The target is a MafI family immunity protein, and the starting binder is a nanobody; residues are numbered sequentially along each chain shown.

Target sequence: MYISEVKAELLRLLADSPIASPDVIELVREFVHVGEEGLAFDTLCSSIHEDDLPISRSFYERLVAIAPEVGMEESLDGLEELVREH

Starting nanobody: QVQLVESGGGLVQPGGSLRLSCAASGFTSSYNMMGWYRQAPGKQRELVARFINEDFGVYADSVKGRFTISGDNAKNTVYLQMNSLKPEDTAVYYCNALELSSPFGTVIGNYWGQGTQVTVSS

The predicted pose of the binder on its target:
């Protein structure tokens, strides 16, 4: 996956995410803008995990797919527990 | 109450240097990310640098190689060393602190200093 596709997918994941905090949203966007995709992904995942935000199976699978592209598979820890089927 | 106090701004000739300091107090969490933004007249506020840890900072492309961010965790203080200053660096520089719930946690606070003027003029 090209880096431009990784940046675009991170921004789409952010927009599709349950994150409501403007401060977290802006921090993730800031990291993408300056070429820190790993920090962006970790911030996104950490916010979901810390606030116990429910996510769909399809959203979780998108996180799993991009994690190796940004070298941050460990950011996924605990997120599968937040998947809701409904 | 969280307070951020900036210092070190001023007037300098092109090619000169300045060092900004920002001291924070009143955090409720041990975890924060401090950084510097700037705003020139008629422009949007932009990131200059964010301190991640003693080994790593994040920089806007326009300042890479010229500016260095550093921190002193014992004093809750962040510094911006600005070298090779150019007229386009003229702006009000704002300290920002994001308070975090844990080292890799979410943002629980967002605080701004009042700003310090940096003017680079020949």
């Amino acid at each position: 996956m090209y880096i431009s596709e990784v940046k675009a997918e991170l921004l789409r994941l952010l927009a599709d995410s349950p994150i409501a905090s403007p401060d977290v949203i802006e921090l993730v966007r800031e990291f993408v803008h300056v070429g820190e995709e790993g920090l962006a992904f970790d911030t996104l995942c950490s916010s979901i995990h810390e606030d116990d935000l429910p996510i769909s199976r399809s959203f979780y699978e998108r996180l799993v797919a991009i994690a190796p592209e940004v070298g941050m598979e460990e950011s996924l820890d605990g997120l599968e527990e937040l998947v809701r089927e409904h | 109450q969280v307070q951020l106090v900036e210092s070190g701004g001023g007037l300098v000739q092109p090619g000169g240097s300045l060092r900004l300091s920002c001291a924070a107090s009143g955090f409720t969490s041990s975890y924060n990310m401090m950084g510097w933004y700037r705003q020139a007249p008629g422009k949007q506020r932009e990131l200059v640098a964010r301190f991640i840890n003693e080994d790593f900072g994040v920089y806007a492309d326009s300042v890479k190689g010229r500016f260095t961010i550093s921190g002193d965790n014992a004093k809750n203080t962040v510094y911006l060393q600005m070298n090779s200053l150019k007229p386009e660096d003229t702006a009000v520089y704002y300290c920002n602190a994001l308070e975090l719930s844990s080292p890799f946690g979410t943002v629980i606070g967002n605080y701004w200093g009042q700003g310090t003027q940096v003017t680079v003029s020949s």

Every structure here, and every verdict of better or worse, comes from computed interface scores rather than from laboratory measurement.

The first candidate was R50N+V58W+S102H. In CDR2 of the starting binder, R50 formed a salt bridge with the target's E30, and V58 rested against the target's V34 and E36. S102, in CDR3, only grazed the target's E50. The candidate ranked worse, so the starting design stayed the baseline. The nanobody was modelled in a different place on the target, with N50 hydrogen-bonded to the target's R12, W58 lying against its R62, and H102 making no lasting contact. Asparagine carries no charge to pair with E30, which may be part of why the original placement was lost.

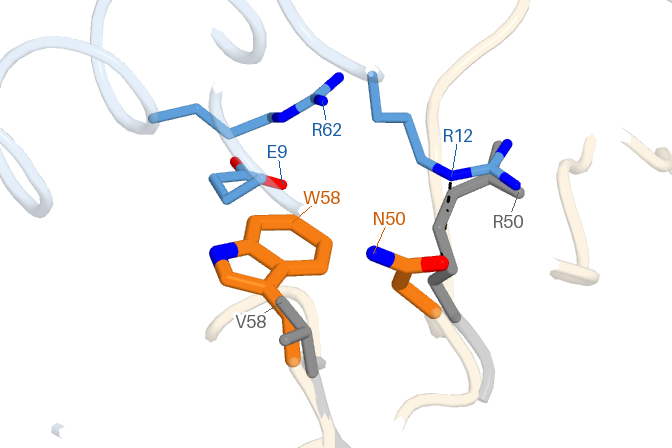
Close-up of V58W and R50N with the old binder laid onto the new pose, old side chains in gray, new ones in orange, and the target's E9, R12 and R62 in blue. Throughout, dashed lines are the polar contacts of just the one model drawn; the text counts only contacts that most of the models share.

Next came F56K+F104L. F56, in CDR2, lay against the target's E36, while F104, in CDR3, used its backbone to hydrogen-bond with the target's S46. This pair ranked better and became the new baseline. K56 now formed a salt bridge with E36, L104 kept the backbone bond to S46, and the binder's S102 gained a hydrogen bond to the target's E50. A positive lysine plausibly suits the acidic E36 better than a phenylalanine ring does, though the two changes were not tested apart.

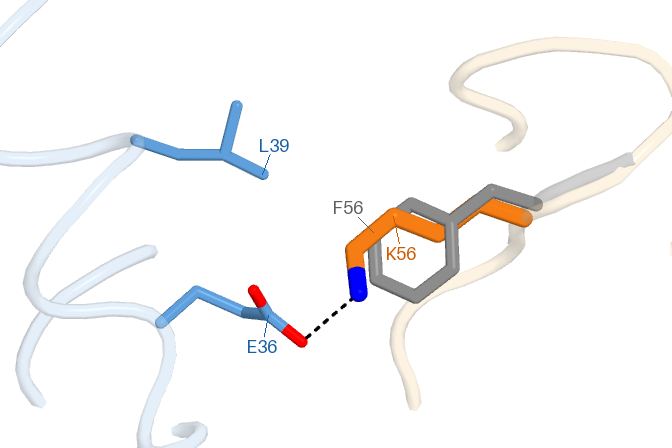
Close-up of F56K with the target's E36 and L39.

Y59T+G105N+T106P was built on that baseline. Y59, at the end of CDR2, brushed the target's V34, and G105 in CDR3 brushed its S46 and E50. T106 did more: it hydrogen-bonded to the target's S47, lay against that residue, and made a backbone hydrogen bond to E50. The calculation disfavored the candidate, and the baseline was kept. N105 did gain a hydrogen bond to the backbone of the target's T43, but P106 merely rested against E50, and the bonds from the binder's S101, S102 and L104 disappeared. Proline has no hydroxyl to replace threonine's, which probably contributed to the loss.

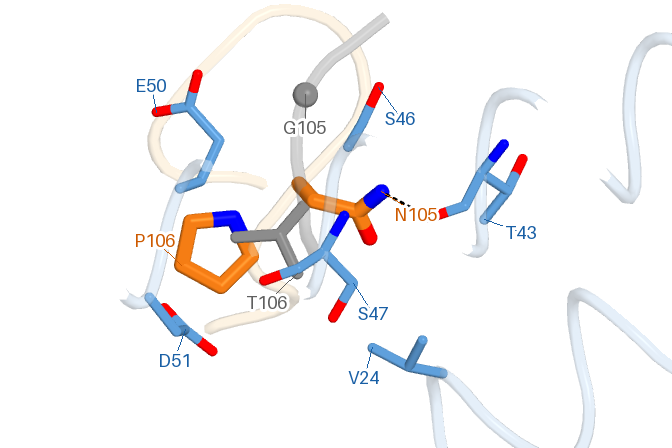
Close-up of T106P and G105N with the target's V24, T43, S46, S47, E50 and D51.

L104W+T106K revisited the same stretch of CDR3. L104 held the target's S46 through its backbone, and T106 had the S47 and E50 contacts just described. The result was a predicted loss, leaving the baseline unchanged. W104 moved against the target's L39 and K106 against its D51, but the bonds to S46, S47 and E50 were gone, as was the salt bridge between the binder's R50 and E30. The bulk of tryptophan may have been hard to fit without shifting the loop.

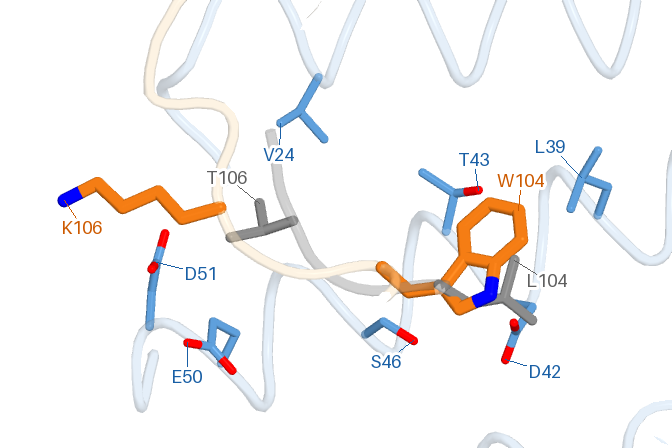
Close-up of L104W and T106K with the target's V24, L39, D42, T43, S46, E50 and D51.

In S102D+L104Y, the changes fell on a serine that hydrogen-bonded to the target's E50 and on the leucine whose backbone held S46. The candidate ranked far worse, and the baseline stood. Y104 retained the backbone bond to S46, but D102 sat close to E50, and the neighboring S101 lost its own bond to that residue. Two negative charges facing each other are the likeliest cause.

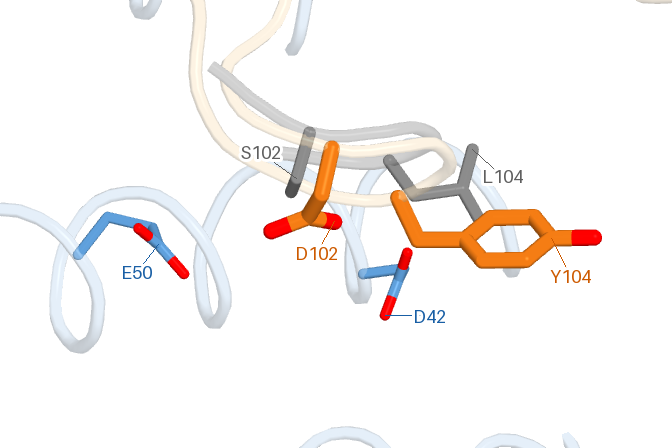
Close-up of L104Y and S102D with the target's D42 and E50.

S101N+N110G changed both ends of CDR3. S101 hydrogen-bonded to the target's E50; N110 hydrogen-bonded to its D23 and lay against it. The pair was predicted to be harmful and was not carried forward. N101 and G110 were each left with only slight contact to their old partners, and S102 also lost its bond to E50. Glycine has no side chain with which to hold D23, a probable part of the loss.

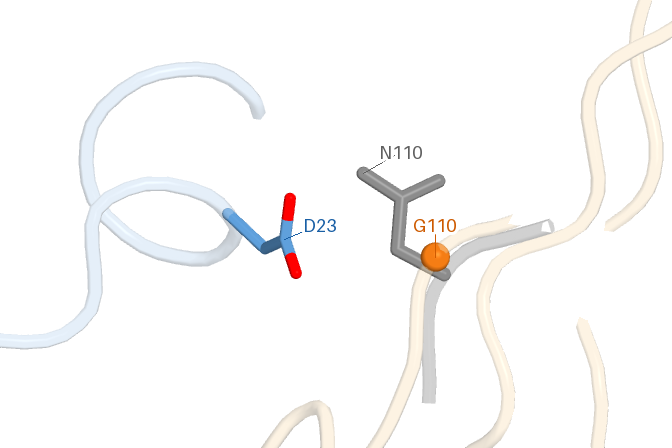
Close-up of N110G with the target's D23.

The next candidate was G57A+S102G+L104Y. G57, in CDR2, had no lasting contact with the target, while S102 and L104 held E50 and S46 as before. It ranked worse, so the baseline remained. A57 still touched nothing steadily, G102 had lost the target altogether, and Y104 only skimmed S46 and E50. Glycine's missing hydroxyl offers a simple explanation for the lost bond to E50.

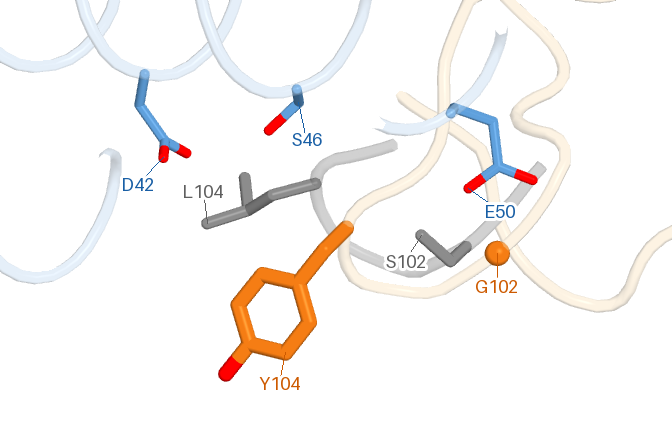
Close-up of L104Y and S102G with the target's D42, S46 and E50.

S102R+L104Y put a positive charge where S102 had hydrogen-bonded to the target's E50, again alongside the change at the S46-binding leucine. This too was disfavored by the calculation, and the baseline held. R102 lay against E50 without a salt bridge, Y104 had only light contacts around the target's S46, and the binder's T106 lost its hold on S47. Arginine's charge suits E50, but its size may have disturbed the loop.

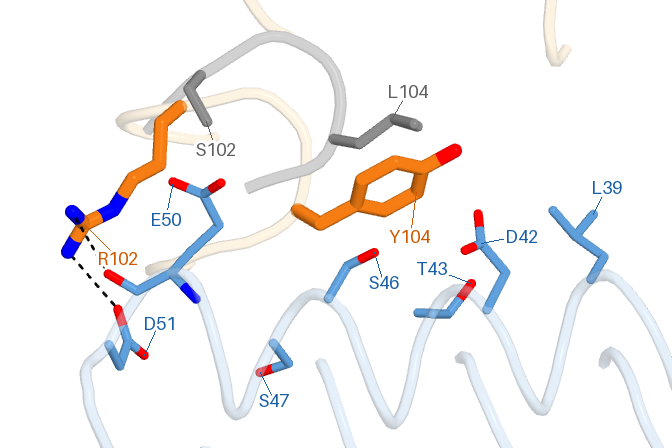
Close-up of L104Y and S102R with the old binder laid onto the new pose and the target's L39, D42, T43, S46, S47, E50 and D51.

V58H+L98F+N110S touched three contact positions. V58 rested against the target's V34 and E36, L98 in CDR3 against its L27, and N110 both hydrogen-bonded to and lay against its D23. Together they gave a predicted gain, and this candidate became the baseline. H58 kept its neighbors and added a hydrogen bond to E36, F98 reached E26 as well as L27, and S110 held D23 through its backbone. Some bonds were lost, including S102 to E50 and T106 to S47. Histidine's polar ring can bond with E36 where valine cannot, but the gain can't be assigned to any one change.

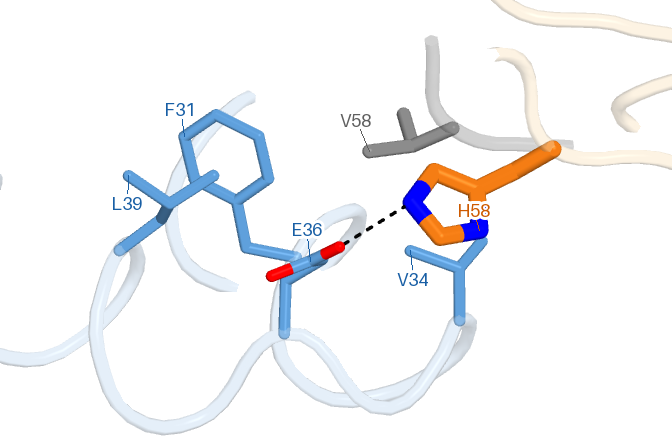
Close-up of V58H with the target's F31, V34, E36 and L39.

M33L+V107I+S110R followed. M33, in CDR1, lay against the target's L27 and F31; V107, in CDR3, against its D23, V24 and L27; S110 was the residue now bonded to D23 through its backbone. The candidate ranked far worse, and the baseline stayed in place. The complex could not be modelled reliably, so its contacts can't explain the result or separate the three changes.

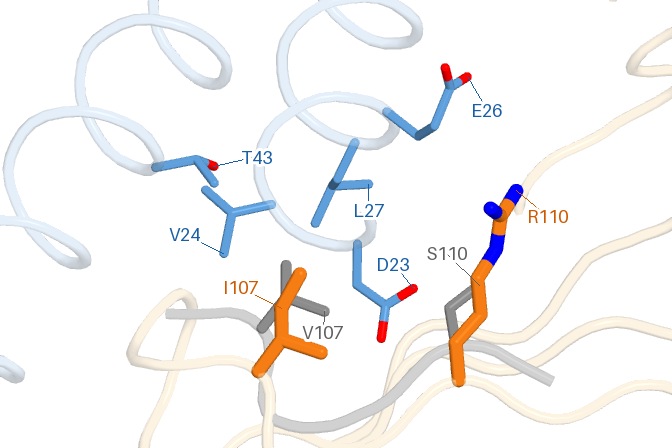
Close-up of V107I and S110R with the target's D23, V24, E26, L27 and T43.

M33W+G105A paired the same CDR1 methionine, set against L27 and F31, with the CDR3 glycine that brushed S46 and E50. A large predicted loss followed, and the baseline was retained. Yet W33 touched L27, F31 and also the target's L39, while A105 behaved much like the glycine. The contacts don't account for the drop; strain from tryptophan's size is one possibility.

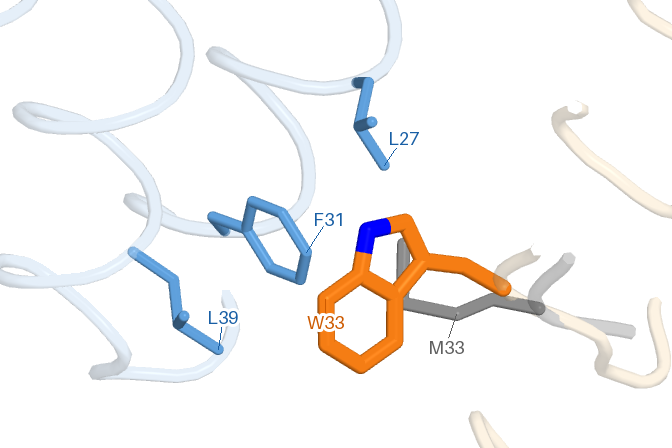
Close-up of M33W with the target's L27, F31 and L39.

F98Y+G105T changed the phenylalanine resting against the target's E26 and L27, along with the glycine near S46 and E50. It was predicted to be strongly harmful, so the baseline did not move. Y98 kept L27 but not E26. T105 made a backbone hydrogen bond to S46, while the one from L104 vanished, as did S101's bond to E50. Tyrosine's added hydroxyl may sit poorly in a contact that had been largely greasy.

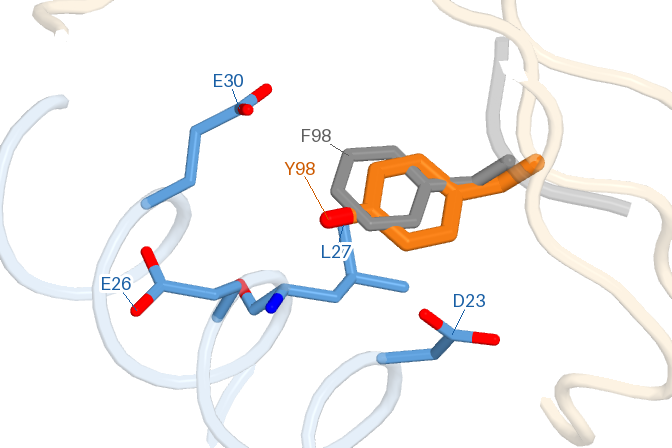
Close-up of F98Y with the target's D23, E26, L27 and E30.

With G105D+V107I, the glycine brushing S46 and E50 changed together with the valine lying against D23, V24 and L27. The candidate ranked far worse and was set aside. Its placement on the target was too uncertain to read contacts from. An added negative charge near E50 could well be unwelcome, but that remains a guess.

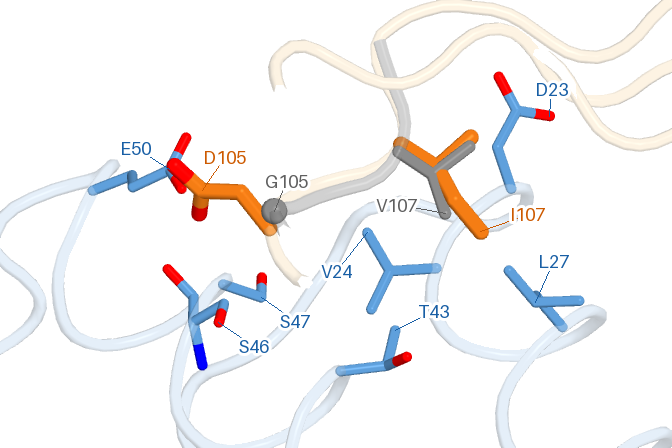
Close-up of V107I and G105D, the variant laid onto the earlier design's pose, with the target's D23, V24, L27, T43, S46, S47 and E50.

H58I+V107I altered the histidine that lay against V34 and E36 and hydrogen-bonded to E36, plus the same CDR3 valine. The calculation disfavored it by a wide margin, leaving the baseline as it was. I58 touched F31, V34 and E36 but lost the hydrogen bond, as an isoleucine side chain must. I107 kept all of valine's contacts, so its part in the loss is unclear.

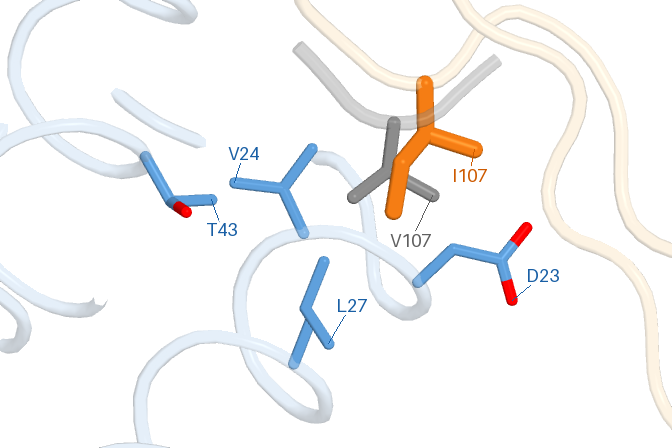
Close-up of V107I with the target's D23, V24, L27 and T43.

M33F+P103R combined the CDR1 methionine, resting against L27 and F31, with a CDR3 proline that had no steady contact with the target. This candidate ranked better and became the baseline. F33 lay against the target's F31 and L39, giving up L27, and the binder's H58 gained a hydrogen bond to the backbone of V34. An aromatic ring plausibly suits that greasy pair, but R103 still touched nothing steadily, and its share of the gain is unknown.

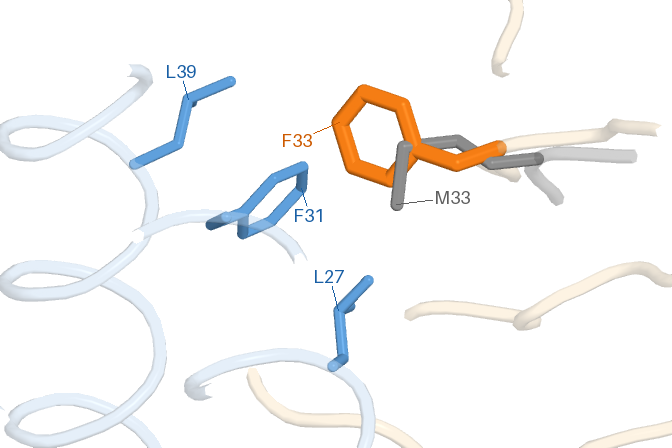
Close-up of M33F with the target's L27, F31 and L39.

F98L+S110N returned two positions to their starting residues: F98 rested against E26 and L27, and S110 held D23 through its backbone. The candidate ranked far worse, and the baseline was unchanged. L98 touched D23 and L27 but not E26, and N110 regained a side-chain hydrogen bond to D23. Elsewhere, the binder lost F33's contact with L39 and Y37's hydrogen bond to E30. Leucine's smaller, non-aromatic side chain may fill the space at position 98 less well.

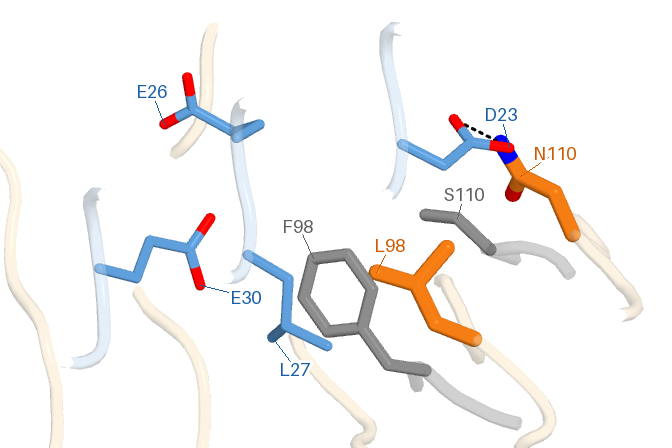
Close-up of F98L and S110N with the target's D23, E26, L27 and E30.

The best design overall was therefore the one carrying M33F, F56K, V58H, L98F, P103R, F104L and N110S, predicted to be far better than the start.

Final nanobody: QVQLVESGGGLVQPGGSLRLSCAASGFTSSYNFMGWYRQAPGKQRELVARFINEDKGHYADSVKGRFTISGDNAKNTVYLQMNSLKPEDTAVYYCNAFELSSRLGTVIGSYWGQGTQVTVSS

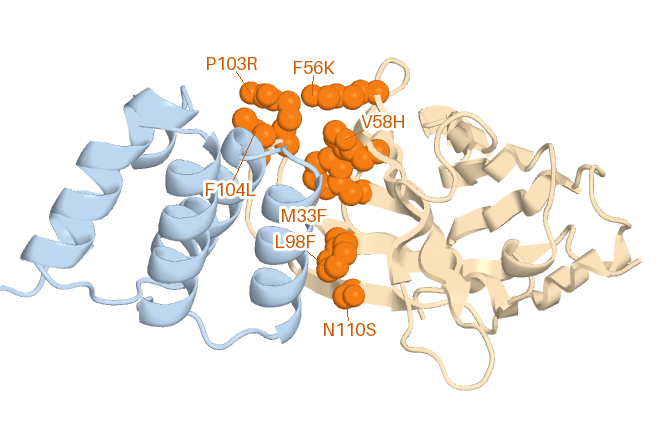
The whole final complex, with the target in pale blue, the binder in pale orange, and the side chains that differ from the start as orange spheres.

The predictions favor a binder that answers this target's acidic helices with positive and hydrogen-bonding groups, and its greasy patches with well-sized hydrophobic ones. In CDR2, R50 pairs with the target's E30, where the framework residues Y37 and L47 also make contact; the one candidate without R50 lost that site. K56 matches E36, and H58 adds polar contacts to E36 and V34.

Aromatic rings are favored at two places. Position 33 does best with phenylalanine against F31 and L39, since the candidates with leucine or tryptophan there ranked far worse. Position 98 favors phenylalanine near E26 and L27, over both tyrosine and leucine. V107 is best left alone: isoleucine appeared in three candidates that ranked far worse, though never by itself.

Around E50, S47 and S46, the favored CDR3 residues are small or modest in size: S101, S102, L104, G105 and T106. Acidic residues at 102 or 105 look risky beside E50, and neither arginine nor glycine at 102 helped. Tyrosine or tryptophan at 104, and proline or lysine at 106, appeared only in losing candidates. At 110, serine holds D23 through its backbone; glycine, arginine and a return to asparagine all came with losses.

Most of these changes were tried in company, so the lessons are leads to test one at a time, not settled rules.